The target was a DUF5666 domain-containing protein from Cyanophyceae, the cyanobacteria, and the sequence used may be just one domain of it.

Target sequence: MIEVTGTIDKQDVGVGTWVIKATDGTVYELRQLPNDLKQKGLKAVVTGTVLEDAMSIAMVGPILSVTKAATL

The binder was a nanobody, numbered here sequentially along its chain rather than by an antibody scheme.

Starting nanobody: QVQLVETGGGSVQAGDSLTLSCAASERLSSLSRIGWYRQVPGKEREPVAALTIRRDRPNYADSVEGRFTISRDNAKNTMYLRMSSLKPEDTAVYYCAALPRPRRRPAPVYWGQGTQVTVSS

Backbone model:
């Protein structure tokens, strides 16, 4: 379980992928991001579990399964 | 910093096979996912194939499924894309990409320089 602070964005890979660009420069592909946080440029804090073994054809970053999220 | 170097590109005829290689400067066990993208001039890069290192499970773009195979050789720190039944629409610059294991911070995506594949009818 980790907490990530950063900026929400949508990356154009296939049908588009929601990400959070963390303050340390890591980009996380988000799973289960709440719909009200699906806004490009939104500053947010998300909490979740990194899915190290999950499959994704997108090479945008590690995959984070969101369990908690809040806007800043 | 992970360095990635693609080799194996070239010109072939439709129906031929070609294998691309991507040598990594770190052990593949320090990575979580590897993959290939391709880019036709004037278009954005598109994903082709990816492999989750620990699960050894690939997935593919619909346009290449059944024709392309992603694989790796841990002893050589090298990943591969075996392309069979090549079509003119497979003509592109192919890029390998790697993700470090997510416990390392920051965890950027690393890209190779690209290798040209040209398929003539």
């Amino acid at each position: 379980m980790i907490e990530v602070t950063g900026t929400i964005d949508k990356q154009d890979v296939g049908v588009g992928t929601w990400v959070i660009k963390a303050t340390d420069g890591t980009v996380y592909e988000l799973r289960q991001l709440p719909n009200d946080l699906k806004q490009k440029g939104l500053k947010a804090v998300v909490t979740g579990t990194v899915l190290e073994d999950a499959m994704s054809i997108a090479m945008v970053g590690p995959i984070l399964s969101v369990t908690k999220a809040a806007t800043l | 910093q992970v360095q990635l170097v693609e080799t194996g590109g070239g010109s072939v005829q439709a129906g031929d096979s070609l294998t691309l290689s991507c040598a990594a400067s770190e052990r593949l066990s320090s990575l979580s996912r590897i993959g290939w993208y391709r880019q036709v001039p004037g278009k954005e890069r598109e994903p082709v194939a990816a492999l989750t290192i620990r699960r050894d499970r690939p997935n593919y773009a619909d346009s290449v499924e059944g024709r392309f195979t992603i694989s790796r050789d841990n002893a050589k720190n090298t990943m591969y894309l075996r392309m069979s039944s090549l079509k003119p629409e497979d003509t592109a610059v192919y890029y390998c990409a790697a993700l470090p294991r997510p416990r390392r911070r920051p965890a950027p995506v690393y890209w190779g320089q690209g290798t040209q594949v040209t398929v003539s009818s």

The site centered on a target loop running from Glu52 to Pro62, acidic at its start and largely nonpolar further along, together with neighboring strands and loops. At the outset, the nanobody's CDR2 lay against target Asp53, Met55 and Ile57. Target Met59 was surrounded by Arg33 of CDR1, Tyr37 of the framework and several CDR3 residues, and CDR3 also reached across to target Asp24, Thr26 and Val50. All the structures were computed, so every effect on binding described here is a prediction and not a measurement.

Trial 1, Leu99→Arg, was predicted to diminish binding sharply. In the starting design, this CDR3 leucine rested against target Met59 and Gly61. With arginine, the complex could not be modeled with confidence, so there were no new contacts to read. A long, charged side chain was presumably a poor match for that nonpolar stretch.

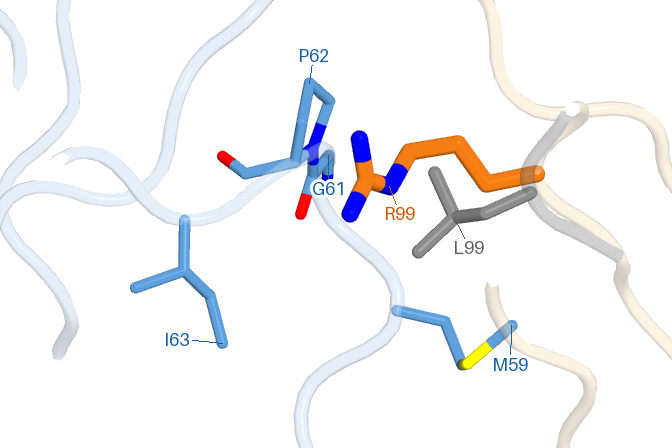
Leu99→Arg laid onto the earlier pose near target Met59, Gly61, Pro62 and Ile63, with the old side chain gray, the new one orange and target residues blue. Here and below, any dashes link polar atoms that lie close in one sampled model; a bond that most other predictions lack is treated as absent in the text.

Trial 2 tried Leu99→Phe, and the calculation strongly disfavored it. Again no reliable pose emerged. Phenylalanine is hydrophobic like leucine, so greasiness alone was not enough beside target Met59 and Gly61. The broad, rigid ring may have been too much for the space.

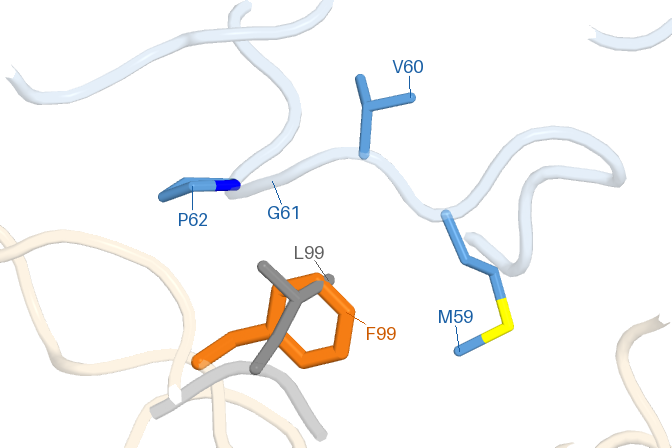
Leu99→Phe beside target Met59, Val60, Gly61 and Pro62.

In trial 3, Arg103→Gly, the predicted effect was neutral. Neither the arginine nor the glycine at this CDR3 position held a lasting contact with the target, which fits a side chain that contributed little to the interface. The starting design remained the running best.

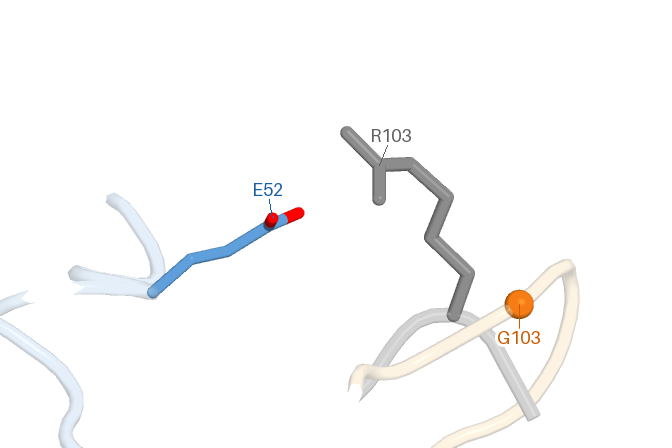
Arg103→Gly, shown with target Glu52.

Trial 4, Pro102→Phe, was predicted to boost binding. The CDR3 proline had touched target Val50 and Glu52. Phenylalanine kept Val50, reached target Tyr28 and Pro62, and made a hydrogen bond from its own backbone to Glu52. Nearby, binder Ser32 gained hydrogen bonds to Glu52, while binder Arg101 lost its salt bridge to it. The ring probably covered a hydrophobic patch that proline could only partly reach, and leaving proline also freed a backbone NH. This design became the running best.

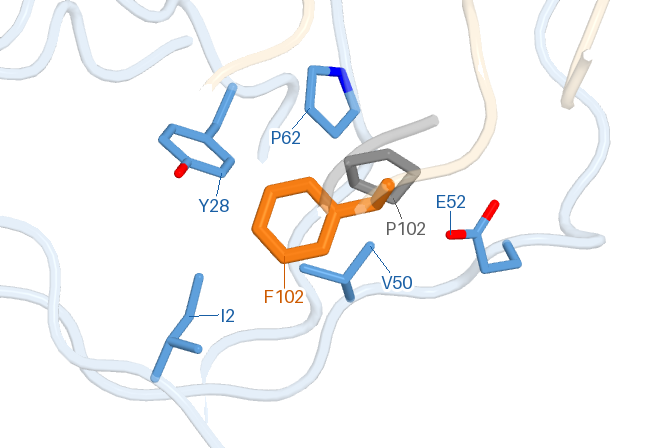
Pro102→Phe among target Ile2, Tyr28, Val50, Glu52 and Pro62.

Trial 5 brought Pro58→Ala, which was level with the running best by the score. Both residues at this CDR2 position only grazed target Met55. The model lost a salt bridge from binder Arg55 to target Asp53, and the contact of binder Phe102 with target Tyr28, at no evident cost. Proline stayed.

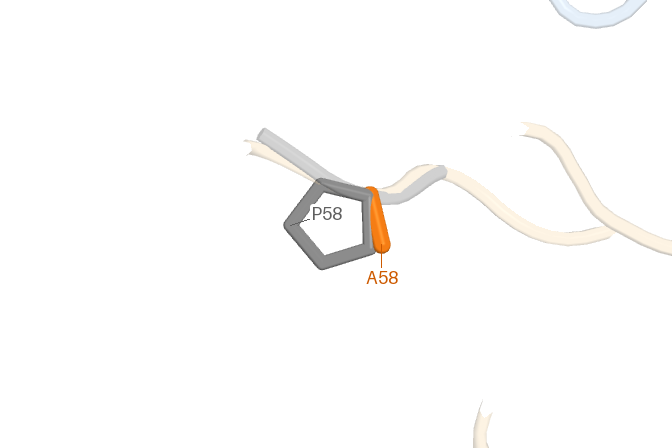
Pro58→Ala, with no target residue close enough to be drawn.

Leu31→Phe, in trial 6, was superior by the score. Neither side chain at this CDR1 position made steady contact with the target, and neighboring binder Ser32 lost its hydrogen bonds to target Glu52. The contacts therefore did not explain the gain, although an effect on the shape of the binder's own loops was possible. The running best now carried Leu31→Phe + Pro102→Phe.

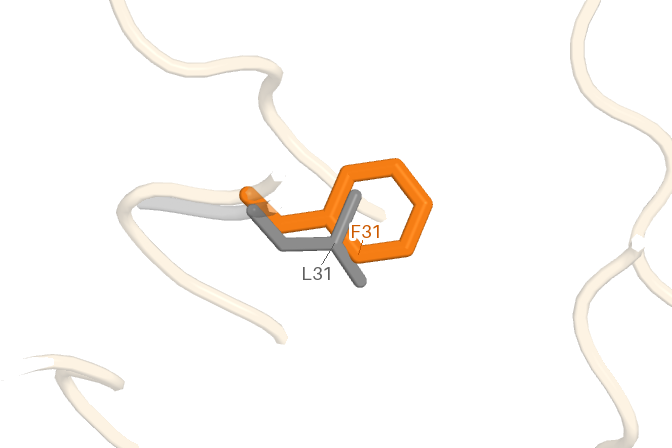
Leu31→Phe, with no target residue near enough to appear.

For trial 7, Pro106→Gln, the calculation showed no real preference. The CDR3 proline sat against target Asp24, whereas glutamine lay against target Thr26 and Pro62. One set of contacts seemed to substitute for the other, and the swap was not carried forward.

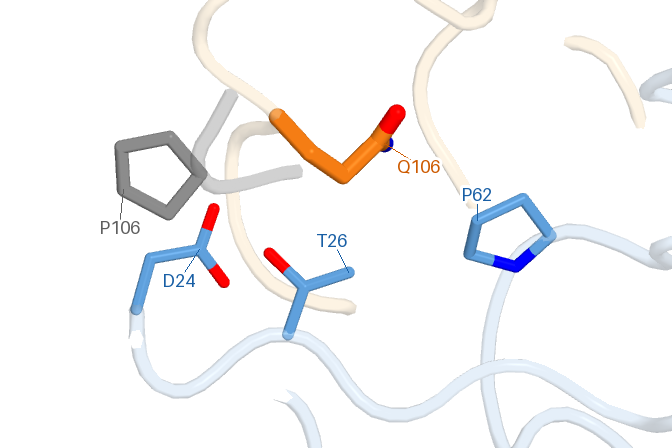
Pro106→Gln near target Asp24, Thr26 and Pro62.

Trial 8 was Asn59→Glu, and its predicted effect was negative. The CDR2 asparagine had packed against target Met55 and Ile57. Glutamate kept Met55, touched target Ser56 and formed hydrogen bonds to the backbone of Ser56 and Ile57, but it gave up the packing on Ile57. Binder Arg55 also lost its salt bridge to target Asp53. The new hydrogen bonds may not have repaid the cost of putting a negative charge against a loop that was already acidic.

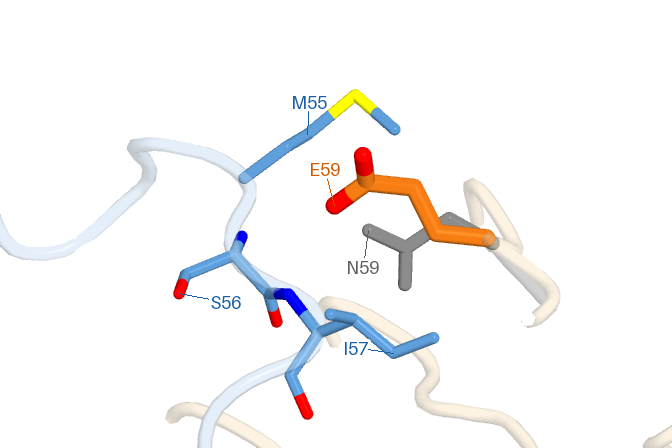
Asn59→Glu beside target Met55, Ser56 and Ile57.

Trial 9, the reversal Phe102→Pro, was predicted to diminish binding. In the running best, the ring touched target Ile2 as well as Tyr28, Val50 and Pro62. Proline retreated to Val50 and Glu52 and lacked the backbone hydrogen bond. Binder Arg54 and Arg101 gained salt bridges to target Glu52, and binder Arg33 bonded to the backbone of target Ser56, yet these apparently could not make up for what phenylalanine had supplied.

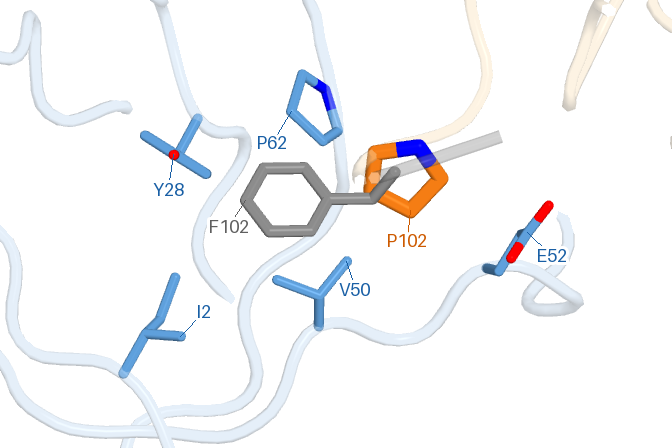
Phe102→Pro among target Ile2, Tyr28, Val50, Glu52 and Pro62.

In trial 10, Pro106→Phe was inferior by the score. The ring kept proline's contact with target Asp24 and added target Gly25. An acidic side chain and a glycine offer little hydrophobic surface, so the ring probably had little to gain there, while the loop lost proline's stiffness.

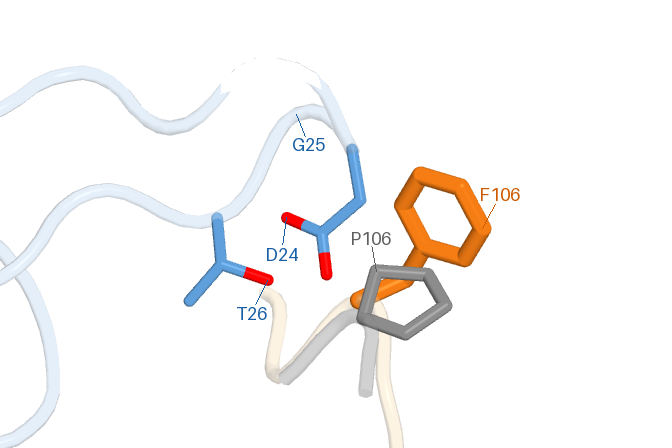
Pro106→Phe near target Asp24, Gly25 and Thr26.

With Leu99→Ser in trial 11, the predicted effect was strongly negative. Leucine in the running best lay against target Gly61 and Pro62, and the serine variant yielded no trustworthy model of the complex. A small, polar side chain would likely leave that surface uncovered, so excess bulk was not the only way to upset this position.

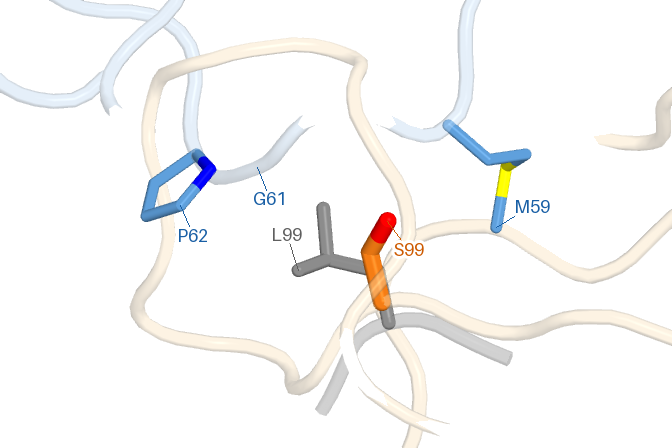
Leu99→Ser laid onto the earlier pose, with target Met59, Gly61 and Pro62.

Trial 12, Ala50→Ile, was disfavored by the calculation. The CDR2 alanine touched target Ile57, and isoleucine reached target Met59 as well. Around it, binder Arg55 lost its salt bridge to target Asp53 and leaned on target Met55, while binder Arg101 picked up Asp53 and packed against target Glu52. That reshuffling suggested that the extra bulk had nudged an already close fit.

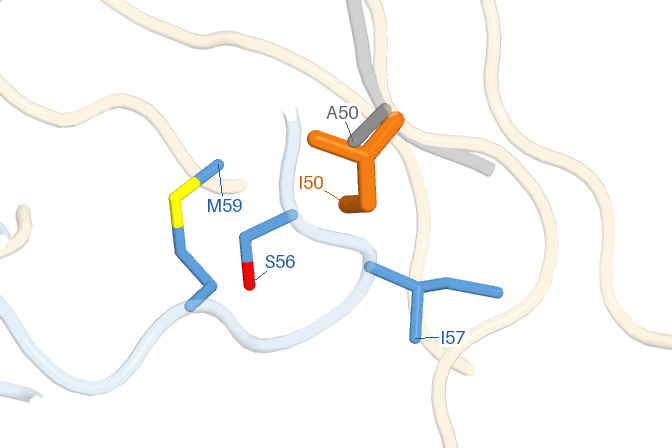
Ala50→Ile beside target Ser56, Ile57 and Met59.

Pro106→Ala came in trial 13 and was predicted to diminish binding. Alanine left target Asp24 for target Thr26 and Pro62, the same partners glutamine had found without penalty. The contacts alone thus did not separate the two. Perhaps glutamine's longer side chain compensated for losing proline in a way that a methyl group could not.

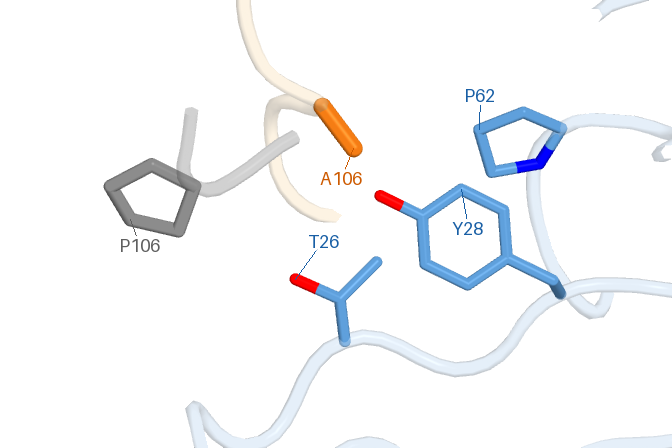
Pro106→Ala, with the old binder laid onto the new pose, near target Thr26, Tyr28 and Pro62.

Trial 14 tested Gly35→Ile, which was far inferior by the score. This CDR1 glycine only brushed target Met59, and with isoleucine the binder could not be placed with confidence. Having no side chain may have been glycine's contribution, leaving room for the methionine that a branched residue would crowd.

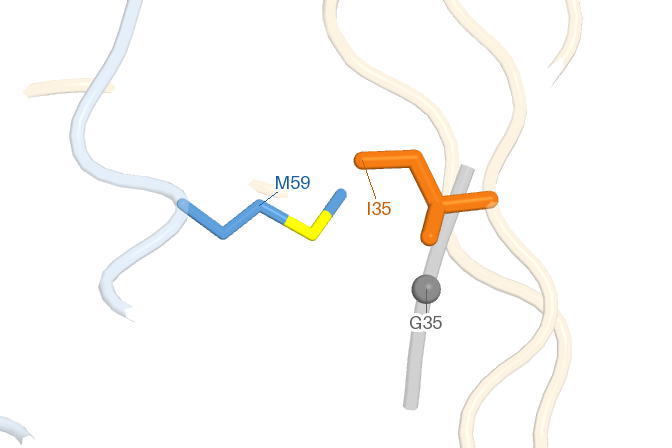
Gly35→Ile next to target Met59.

In trial 15, Val109→Phe was heavily disfavored by the calculation. The CDR3 valine touched target Met59, and phenylalanine spread onto target Val60 and Gly61 too. But binder Arg33 lost its hydrogen bond to the backbone of target Ala58, binder Asn59 came away from target Ile57, and binder Ala97 came away from target Met59. The ring seemed to win its own contacts by prying the central loop from its other partners.

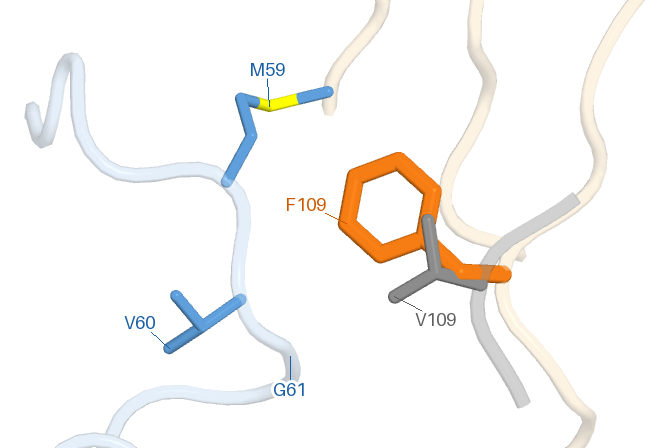
Val109→Phe against target Met59, Val60 and Gly61.

Trial 16, Phe102→Ile, had a large negative predicted effect. Isoleucine held on to target Val50 and Pro62, but lost target Ile2 and Tyr28 along with the backbone hydrogen bond to target Glu52. Binder Tyr37 gained a contact with target Val13. The shorter side chain apparently could not span the patch, though the contacts did not make clear why it fared even worse than proline had.

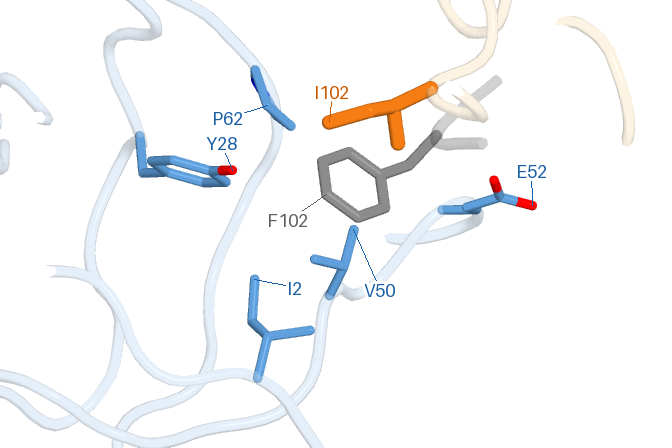
Phe102→Ile among target Ile2, Tyr28, Val50, Glu52 and Pro62.

Leu99→His, in trial 17, was predicted to diminish binding severely. Where leucine had covered target Gly61 and Pro62, histidine gave no dependable pose. Its ring is both flat and polar, so it may have combined the drawbacks of phenylalanine and serine.

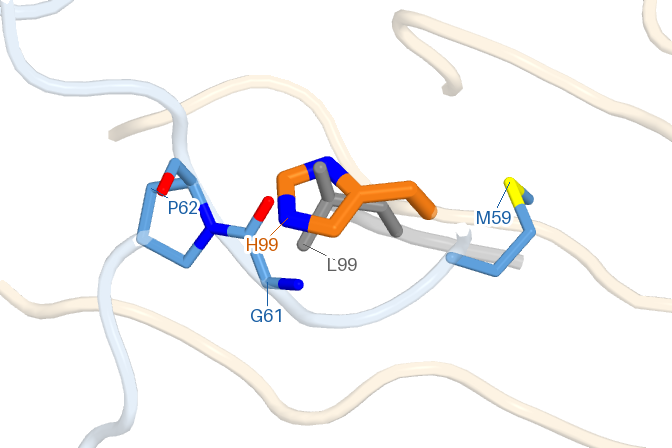
Leu99→His near target Met59, Gly61 and Pro62.

Trial 18 made the swap Leu99→Ile, and the calculation favored it. Leucine had been lying on target Gly61 and Pro62, whereas isoleucine settled on Met59 and Gly61. Binder Arg33 also gained a hydrogen bond to the backbone of target Ser56. Isoleucine keeps leucine's size and nonpolar character but branches closer to the backbone, which may have seated the target loop better. Together with the arginine, phenylalanine, serine and histidine results, this pointed to a need for a medium-sized aliphatic side chain. The swap joined the running best.

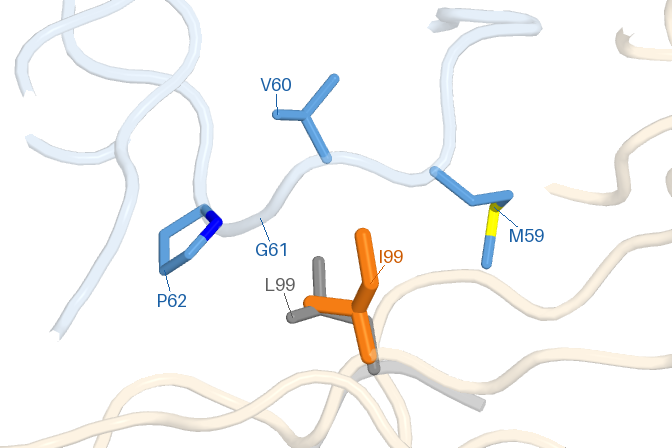
Leu99→Ile beside target Met59, Val60, Gly61 and Pro62.

In trial 19, Phe102→Ser was inferior by the score. Serine kept target Val50 and the backbone hydrogen bond to target Glu52, and added a side-chain hydrogen bond to Glu52, but it lost target Ile2, Tyr28 and Pro62. Elsewhere, binder Thr52 moved from target Asp53 to Met55, and binder Arg105 lost its bond to the backbone of target Glu3. Binder Ile99 and Val109 picked up target Pro62 and Val60, respectively. Since the backbone bond at position 102 survived and the prediction still fell, the ring's packing appeared to matter in its own right.

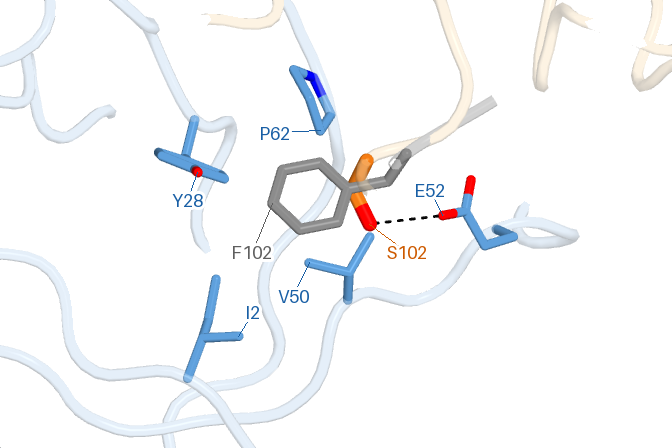
Phe102→Ser among target Ile2, Tyr28, Val50, Glu52 and Pro62.

The best design overall was the one from trial 18, carrying Leu31→Phe + Leu99→Ile + Pro102→Phe. It was far superior to the starting nanobody by the score, and its interface was modeled with confidence.

Final nanobody: QVQLVETGGGSVQAGDSLTLSCAASERLSSFSRIGWYRQVPGKEREPVAALTIRRDRPNYADSVEGRFTISRDNAKNTMYLRMSSLKPEDTAVYYCAAIPRFRRRPAPVYWGQGTQVTVSS

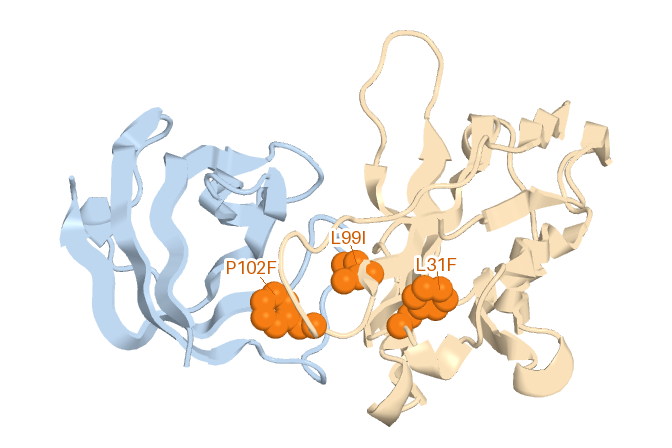
The whole final complex, with the target pale blue, the binder pale orange and the side chains that differ from the start as orange spheres.

So what did this target want from a binder? The predictions favored, first, a close fit around target Met59, supplied by binder Arg33, Tyr37, Ala97, Ile99 and Trp111. Arg33 also bonded to the target backbone at Ser56, Ala58 and Gly61, and Tyr37 to that of Met59, although neither binder residue was varied. Position 99 did best with a medium-sized aliphatic side chain, isoleucine ahead of leucine. Second, the predictions favored phenylalanine at binder position 102, spanning target Ile2, Tyr28, Val50 and Pro62 while its backbone bonded to target Glu52. They also preferred phenylalanine at binder position 31, for reasons the contacts did not reveal.

Along the flank, CDR2 covered target Asp53, Met55 and Ile57, with binder Arg54 pairing with Asp53, and neutral asparagine was preferred to glutamate at binder position 59. Binder positions 58 and 103 tolerated the smaller residues tried, and position 106 accepted glutamine in place of proline, but not alanine or phenylalanine. The things to avoid, by these predictions, were added bulk at binder Gly35, Ala50 and Val109, a charged, polar or aromatic residue at position 99, and the loss of the ring at position 102. Extra contacts from a new side chain were no guarantee of better predicted binding, particularly when they came at the expense of the fit around the target's central loop.